Q: What is the target?

A: A DUF4160 domain-containing protein from an Acidobacteriota bacterium, possibly just one domain of it.

Q: Here are the sequences.

Target: MPTVLRQAAFDFMVYTHDHLPAHVHIWKGGNELIVNLGDDAASAAVRENNGMSRAEAKRAWQIVVAQRDFLLEEWRSIHGNEEA

Starting 94-residue minibinder: MSLEEKKELAKIIKEILNDLYLIVDVLAPDPFNSAFNPELFPEDKEAFYRLQEMVKDWPASDKAKIVEILNEAIEVLEKRLDELEEEIEEEEAQ

A model of the two together, with the target as the first chain:
Amino acid sequence: MPTVLRQAAFDFMVYTHDHLPAHVHIWKGGNELIVNLGDDAASAAVRENNGMSRAEAKRAWQIVVAQRDFLLEEWRSIHGNEEA
Amino acid sequence: MSLEEKKELAKIIKEILNDLYLIVDVLAPDPFNSAFNPELFPEDKEAFYRLQEMVKDWPASDKAKIVEILNEAIEVLEKRLDELEEEIEEEEAQ
Repeated sequence: MPTVLRQAAFDFMVYTHDHLPAHVHIWKGGNELIVNLGDDAASAAVRENNGMSRAEAKRAWQIVVAQRDFLLEEWRSIHGNEEA
Repeated sequence: MSLEEKKELAKIIKEILNDLYLIVDVLAPDPFNSAFNPELFPEDKEAFYRLQEMVKDWPASDKAKIVEILNEAIEVLEKRLDELEEEIEEEEAQ
């Protein structure tokens, strides 16, 4: 599973087999948060929480918001170039 | 501060932040940000709904003022936690 960003002990992953809407999987300590990156920054939203506390989810969310352009660029690099 | 003391402090700050975020989520629910739907956090879902019922008749202006104050405190604690967690990560990687 390709980690595209590691920050604050979170692994932010974009899976090669996932499809739209653009999203990121965030892992820490065996727990997962899934965030849709949205069509613009205002439409980003958490899709699913698998075990993160509220504080951890807020922290991961804040990183996603801060790094949204980068994460979208990584998504597009992995999925927008699906020529194989 | 030792690595173990840093980890203990980080845990305490996270617990404080979890409670502060719970209060903020109850007082200022954001219908456009489904991320913080109480169903997403089973460990404090009951506390969320209980607090929501207890404050349902509070004036909106009081709720907004409390949220403003809490967000300022959250910002400070988040910064300290970020710094602390980076130190922990670096020390564990060595």

Where do they meet?

A: Mainly along the target's helix from R54 to Q62, rich in positive charge, and beside V46 and N49. The binder brings two helices and a loop to this site. All structures and outcomes here are model predictions, with nothing measured experimentally.

Q: Take A35F+L51I. The binder's loop residue A35 touches target V46, while L51, in its second helix, has no lasting target contact. True or false: this variant costs binding.

A: False; predicted binding improves, and both edits are kept. F35 reaches target V46, A57, K58 and W61, and its backbone hydrogen-bonds to R54. Binder S34 also engages V46, while binder F36 gives up A57 and K58. I51 stays off the interface. The loop may fit better, but neither edit is tested alone.

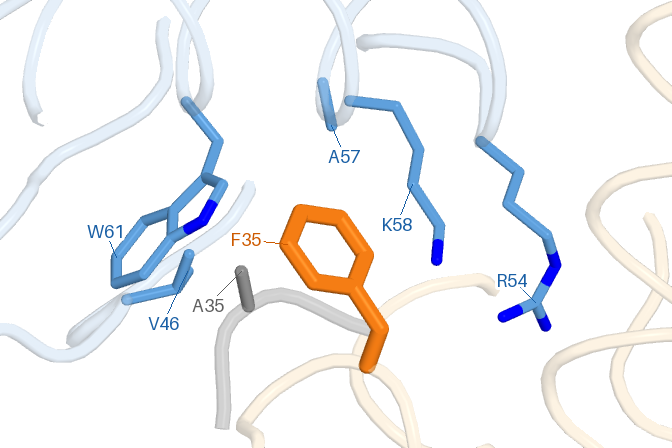
A35F, old binder overlaid on the new pose, with the old side chain gray, the new orange, and target V46, R54, A57, K58 and W61 blue. These views use one predicted model apiece and draw its polar contacts as dashes; the text goes by what most predictions agree on, which may be fewer bonds.

Q: What is your verdict on F35Q+F41Q? F35 covers that patch, and F41, in the same loop, rests on target S53, R54 and A57.

A: Unfavourable; modelled binding drops. The binder sits differently, with Q35 disengaged and Q41 touching only S53. Polar amides probably cannot replace both greasy rings.

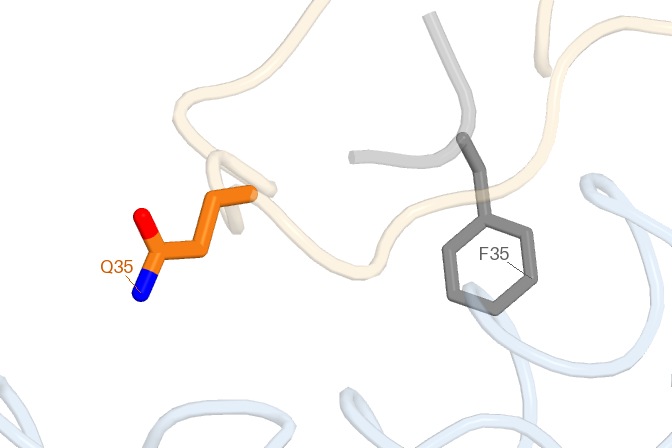
F35Q, old binder overlaid on the new pose, with no target residue near enough to draw.

Q: Is binding lower or higher after F41W+E78D? F41 lies on target S53, R54 and A57; E78, in the third helix, grazes Q62.

A: Lower, by prediction. W41 adds target L33, N49 and a hydrogen bond to M52's backbone, and D78 pairs with R59. But binder N18 and Y21 lose contacts with R54, so the larger ring may unsettle the interface.

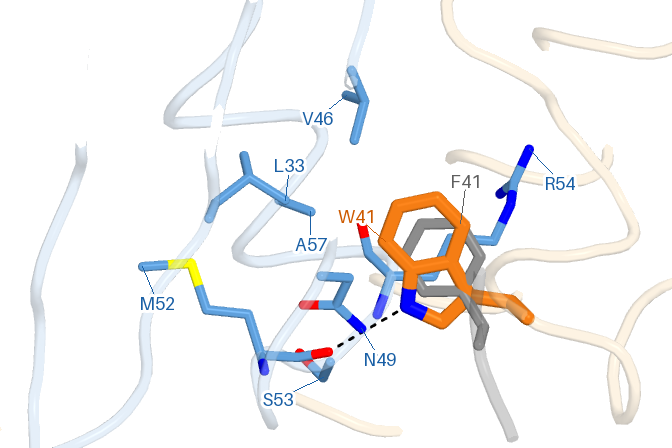
F41W with target L33, N49, M52, S53, R54 and A57.

Q: Weaker or stronger with L40M+D44N? In the loop, L40 touches target V46, E48 and N49, and D44 forms a salt bridge with R54.

A: Weaker, the model says. M40 keeps V46 and a backbone hydrogen bond to N49 but packs less widely. Uncharged N44 only hydrogen-bonds to R54. Either loss could matter.

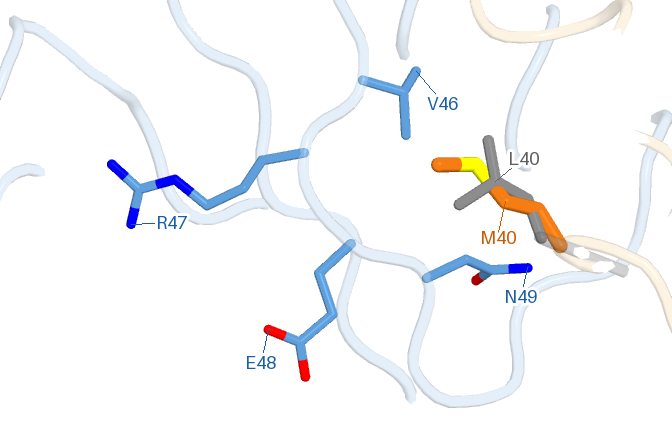
L40M with target V46, E48 and N49.

Q: Does F41L, replacing the ring on target S53, R54 and A57, make a worse binder than the best design so far?

A: Yes, far worse in the prediction, with no reliable placement on the target. Leucine is also hydrophobic, so the ring's flat shape and size probably matter.

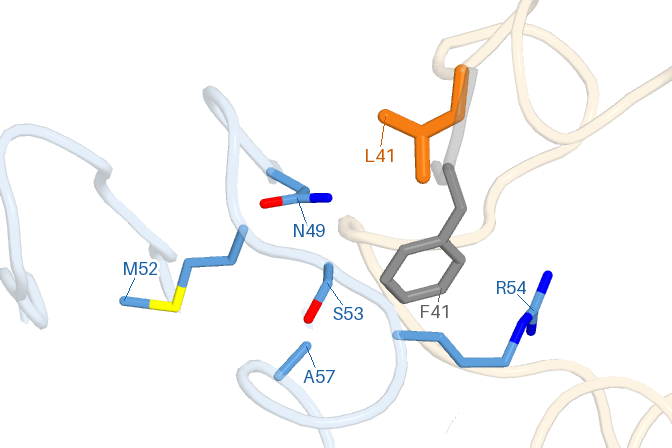
F41L overlaid on the earlier pose, with target S53, R54 and A57.

Q: True or false: L40A+D44P costs binding. L40 lies against target V46, E48 and N49, and D44 pairs with R54.

A: True; predicted binding falls sharply, and no trustworthy pose emerges. Alanine offers less packing, while proline removes the charge and constrains the backbone. Their shares are unresolved here.

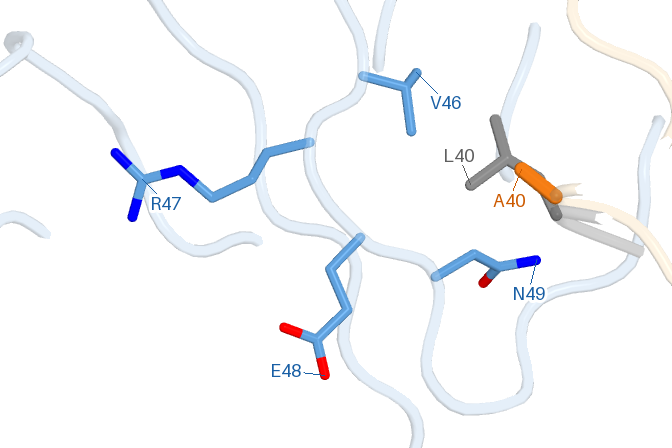
L40A with target V46, E48 and N49.

Q: How do you judge L22Q+E78Y? L22, in the first helix, leans on target R54, and E78 skims Q62.

A: Unfavourably; computed binding goes down. Yet Q22 still touches R54, binder F48 joins it, and Y78 meets target R59. These contacts do not explain the decline.

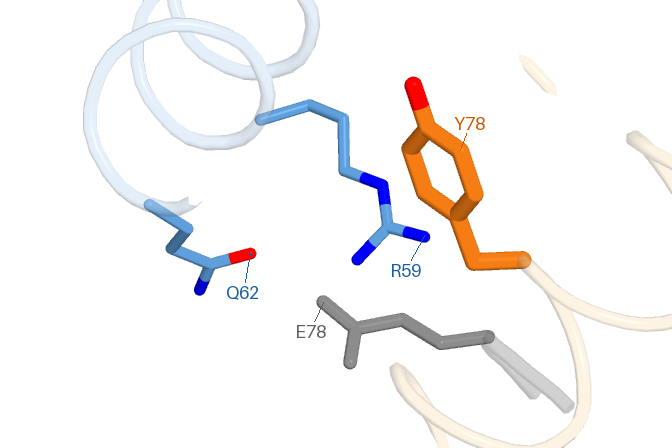
E78Y with target R59 and Q62.

Q: Lower or higher after F41W+F48Y? F41 sits on target S53, R54 and A57, and the binder's F48, in its second helix, brushes R54.

A: Predicted binding is lower. W41 again reaches target L33, N49 and M52, while Y48 has no lasting contact. Binder Y21 again leaves R54, and S34 loses its hydrogen bond to V46. The repetition suggests tryptophan fits poorly, though it is never tested alone.

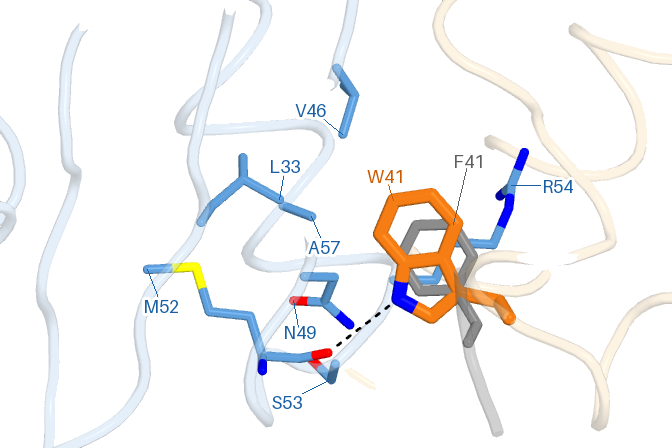
F41W with target L33, N49, M52, R54 and A57.

Q: Weaker or stronger with K14Y? K14, in the first helix, makes no persistent target contact.

A: Much stronger in the model, making this the best design so far. Y14 lies on target A55, E56 and R59 and hydrogen-bonds to K28. Binder L81 also meets R59, and E85 engages A8 and K28. The ring likely fills unused space while removing a positive charge near basic target residues.

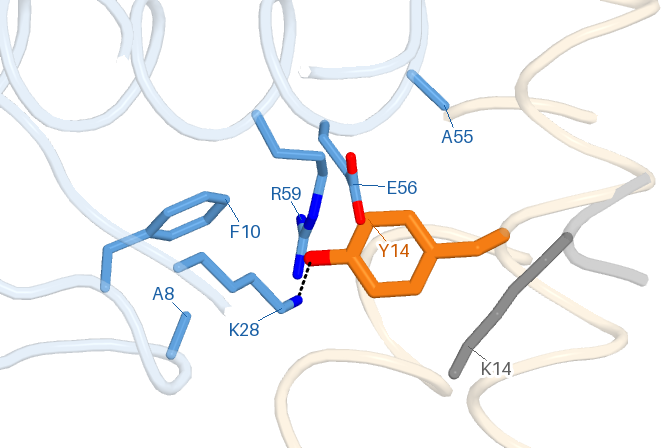
K14Y with target K28, A55, E56 and R59.

Q: Does E85V make a worse binder? E85, in the third helix, touches target A8 and forms salt bridges with K28 and R59.

A: No, it is expected to bind about equally, and the edit is not kept. V85 retains A8. Y14's hydrogen bond to K28 disappears, but binder E78 pairs with R59, perhaps compensating for the lost bridges.

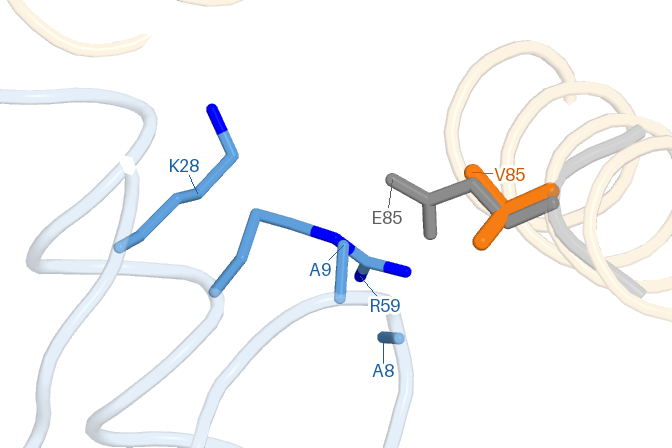
E85V with target A8, K28 and R59.

Q: True or false: D25E+E85Y costs binding. D25, in the first helix, pairs with target R54 and K58; E85 contacts A8, K28 and R59.

A: False; predicted binding holds level, so the design stays unchanged. E25 keeps only the K58 bridge, Y85 rests on A8 and A9, and binder E78 again takes up R59. These charge pairs seem adaptable.

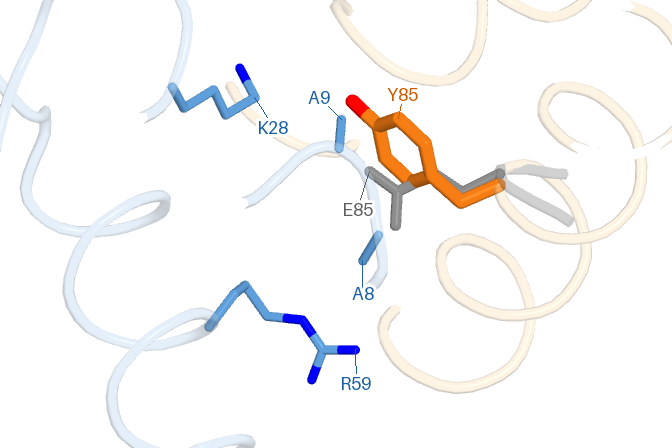
E85Y with target A8, A9, K28 and R59.

Q: Your verdict on F41E, at the ring covering target S53, R54 and A57?

A: Strongly unfavourable for modelled binding. E41 finds no stable partner, the pose shifts, and binder D25 loses target K58. Even beside an arginine, a negative charge apparently cannot replace the ring's packing.

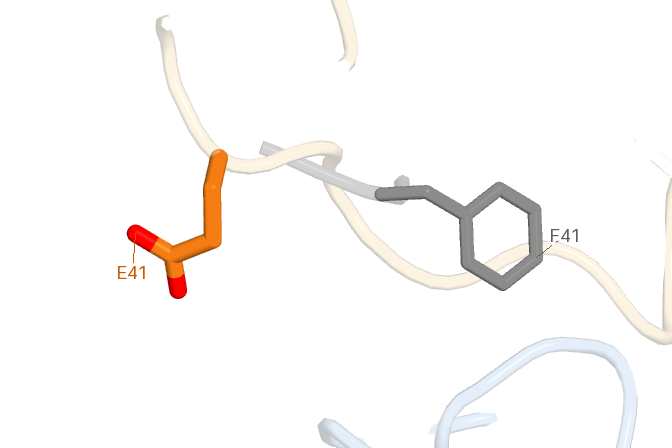
F41E, old binder overlaid on the new pose, with no target residue near enough to draw.

Q: Lower or higher after Y14R? Y14 covers target A55, E56 and R59 and hydrogen-bonds to K28.

A: Far lower, by prediction. R14 only grazes A55 and E56, and binder L81 and E85 both lose target R59. Like the original lysine, arginine is flexible and positive, probably a poor match beside K28 and R59.

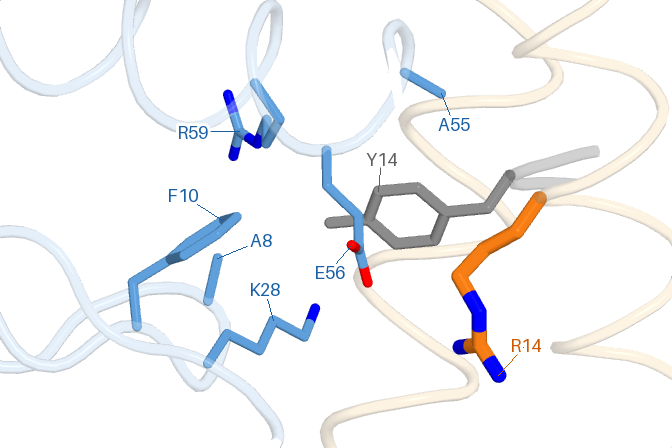
Y14R with target K28, A55, E56 and R59.

Q: Weaker or stronger with F35L? F35 packs against target V46, A57, K58 and W61, with a backbone hydrogen bond to R54.

A: Neither, in the model, so F35 stays. L35 covers the same four residues without the hydrogen bond. This patch evidently accepts a nonaromatic side chain.

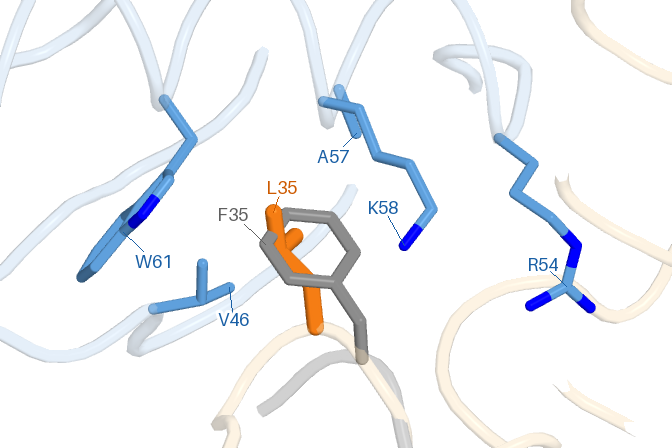
F35L with target V46, A57, K58 and W61.

Q: Does F35S, replacing that same ring, make a worse binder?

A: No, predicted binding is about the same, and F35 again stays. S35 touches target V46 and hydrogen-bonds to its backbone, taking over from binder S34. Binder F36 now covers A57, K58 and W61. The loop seems able to serve this patch from either position.

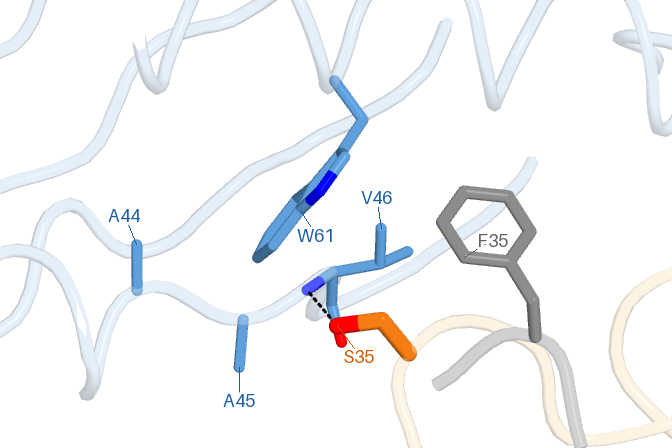
F35S, old binder overlaid on the new pose, with target V46 and W61.

Q: True or false: L40A+D82N costs binding. L40 touches target V46 and bonds through its backbone to N49; D82, in the third helix, pairs with R59.

A: True, computed binding declines. A40 keeps the backbone bond but loses V46, and N82 trades the salt bridge for a hydrogen bond. Either may contribute. The pose survives, hinting that proline was the greater problem in L40A+D44P, although that variant lacked Y14.

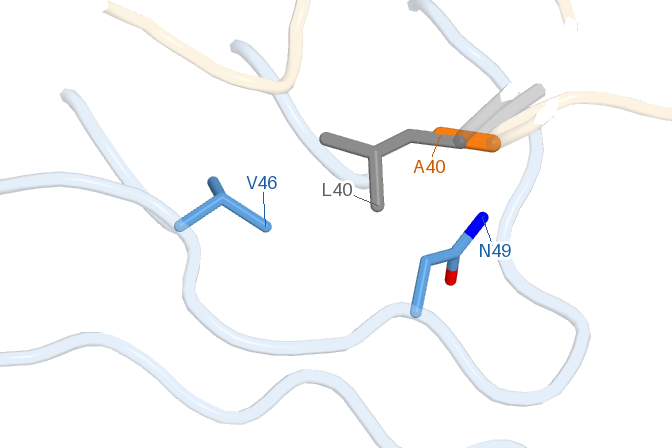
L40A with target V46 and N49.

Q: What verdict for F35W+E78L? F35 spans target V46, A57, K58 and W61, and E78 now hydrogen-bonds to Q62.

A: Unfavourable; expected binding goes down. W35 covers the same patch without the backbone bond to R54, and L78 hardly reaches Q62. Binder Y14 and E85 lose target K28, and L81 loses R59. Extra bulk or the lost polar group could be responsible.

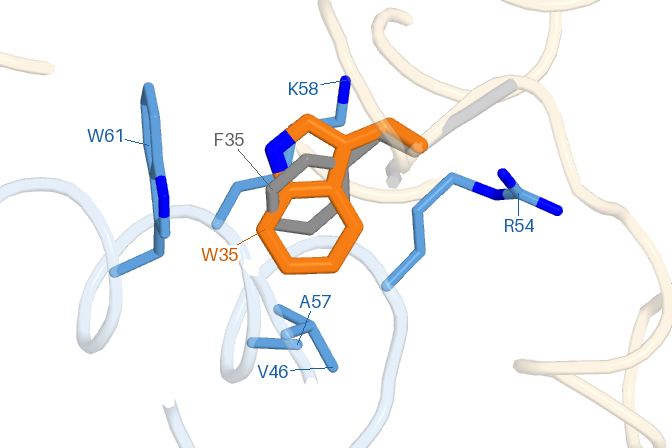
F35W with target V46, A57, K58 and W61.

Q: Lower or higher after P38A? This loop proline has no regular target contact.

A: Neither; predicted binding is essentially unchanged, and P38 is retained. A38 just brushes target R54, so the proline's rigidity seems dispensable.

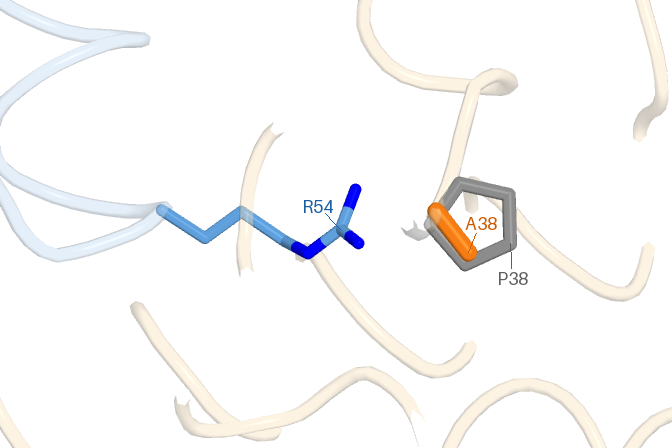
P38A with target R54.

Q: Weaker or stronger with L17V+L22Y? In the first helix, L17 lightly touches target A55 and L22 leans on R54.

A: Much weaker in the prediction, with no dependable pose. Valine favors helices less than leucine does, and tyrosine might crowd R54, but these are only possibilities.

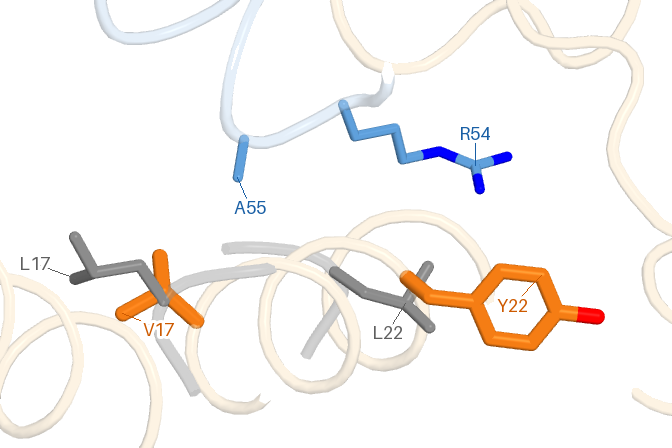
L17V+L22Y with target R54 and A55.

Q: Which design is best overall?

A: The one carrying K14Y+A35F+L51I. It has a confidently modelled interface and is predicted to bind far better than the start.

Its sequence: MSLEEKKELAKIIYEILNDLYLIVDVLAPDPFNSFFNPELFPEDKEAFYRIQEMVKDWPASDKAKIVEILNEAIEVLEKRLDELEEEIEEEEAQ

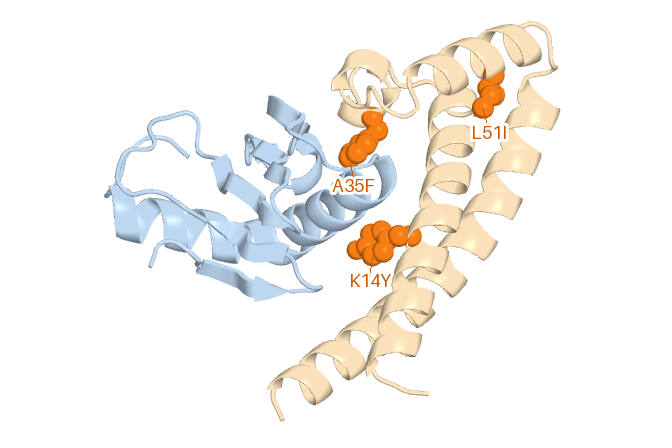
The final complex, target pale blue and binder pale orange, with side chains that differ from the start as orange spheres.

Q: What does this target want from a binder?

A: The predictions most clearly favor two aromatic anchors: binder Y14 against target A55, E56 and R59, and binder F41 against S53, R54 and A57. They disfavor positive side chains at 14, and leucine or glutamate at 41. Variants with glutamine or tryptophan at 41 also fare worse. The target's patch around W61 is more forgiving, accepting phenylalanine or leucine at 35, or serine when binder F36 steps in.

Around these, the favored design has binder N18 hydrogen-bonding to the backbone of target R54 and A55, with Y21 and L22 packed against that helix and L40 against V46. Acidic binder D25, D44 and D82 meet target R54, K58 and R59. Paired edits argue tentatively for keeping the leucines at 17, 22 and 40, the charges at 44 and 82, and glutamate at 78, and for avoiding proline at 44. Binder positions 38 and 85 tolerate the changes tried. Extra contacts alone do not promise better predicted binding, especially when they displace existing ones.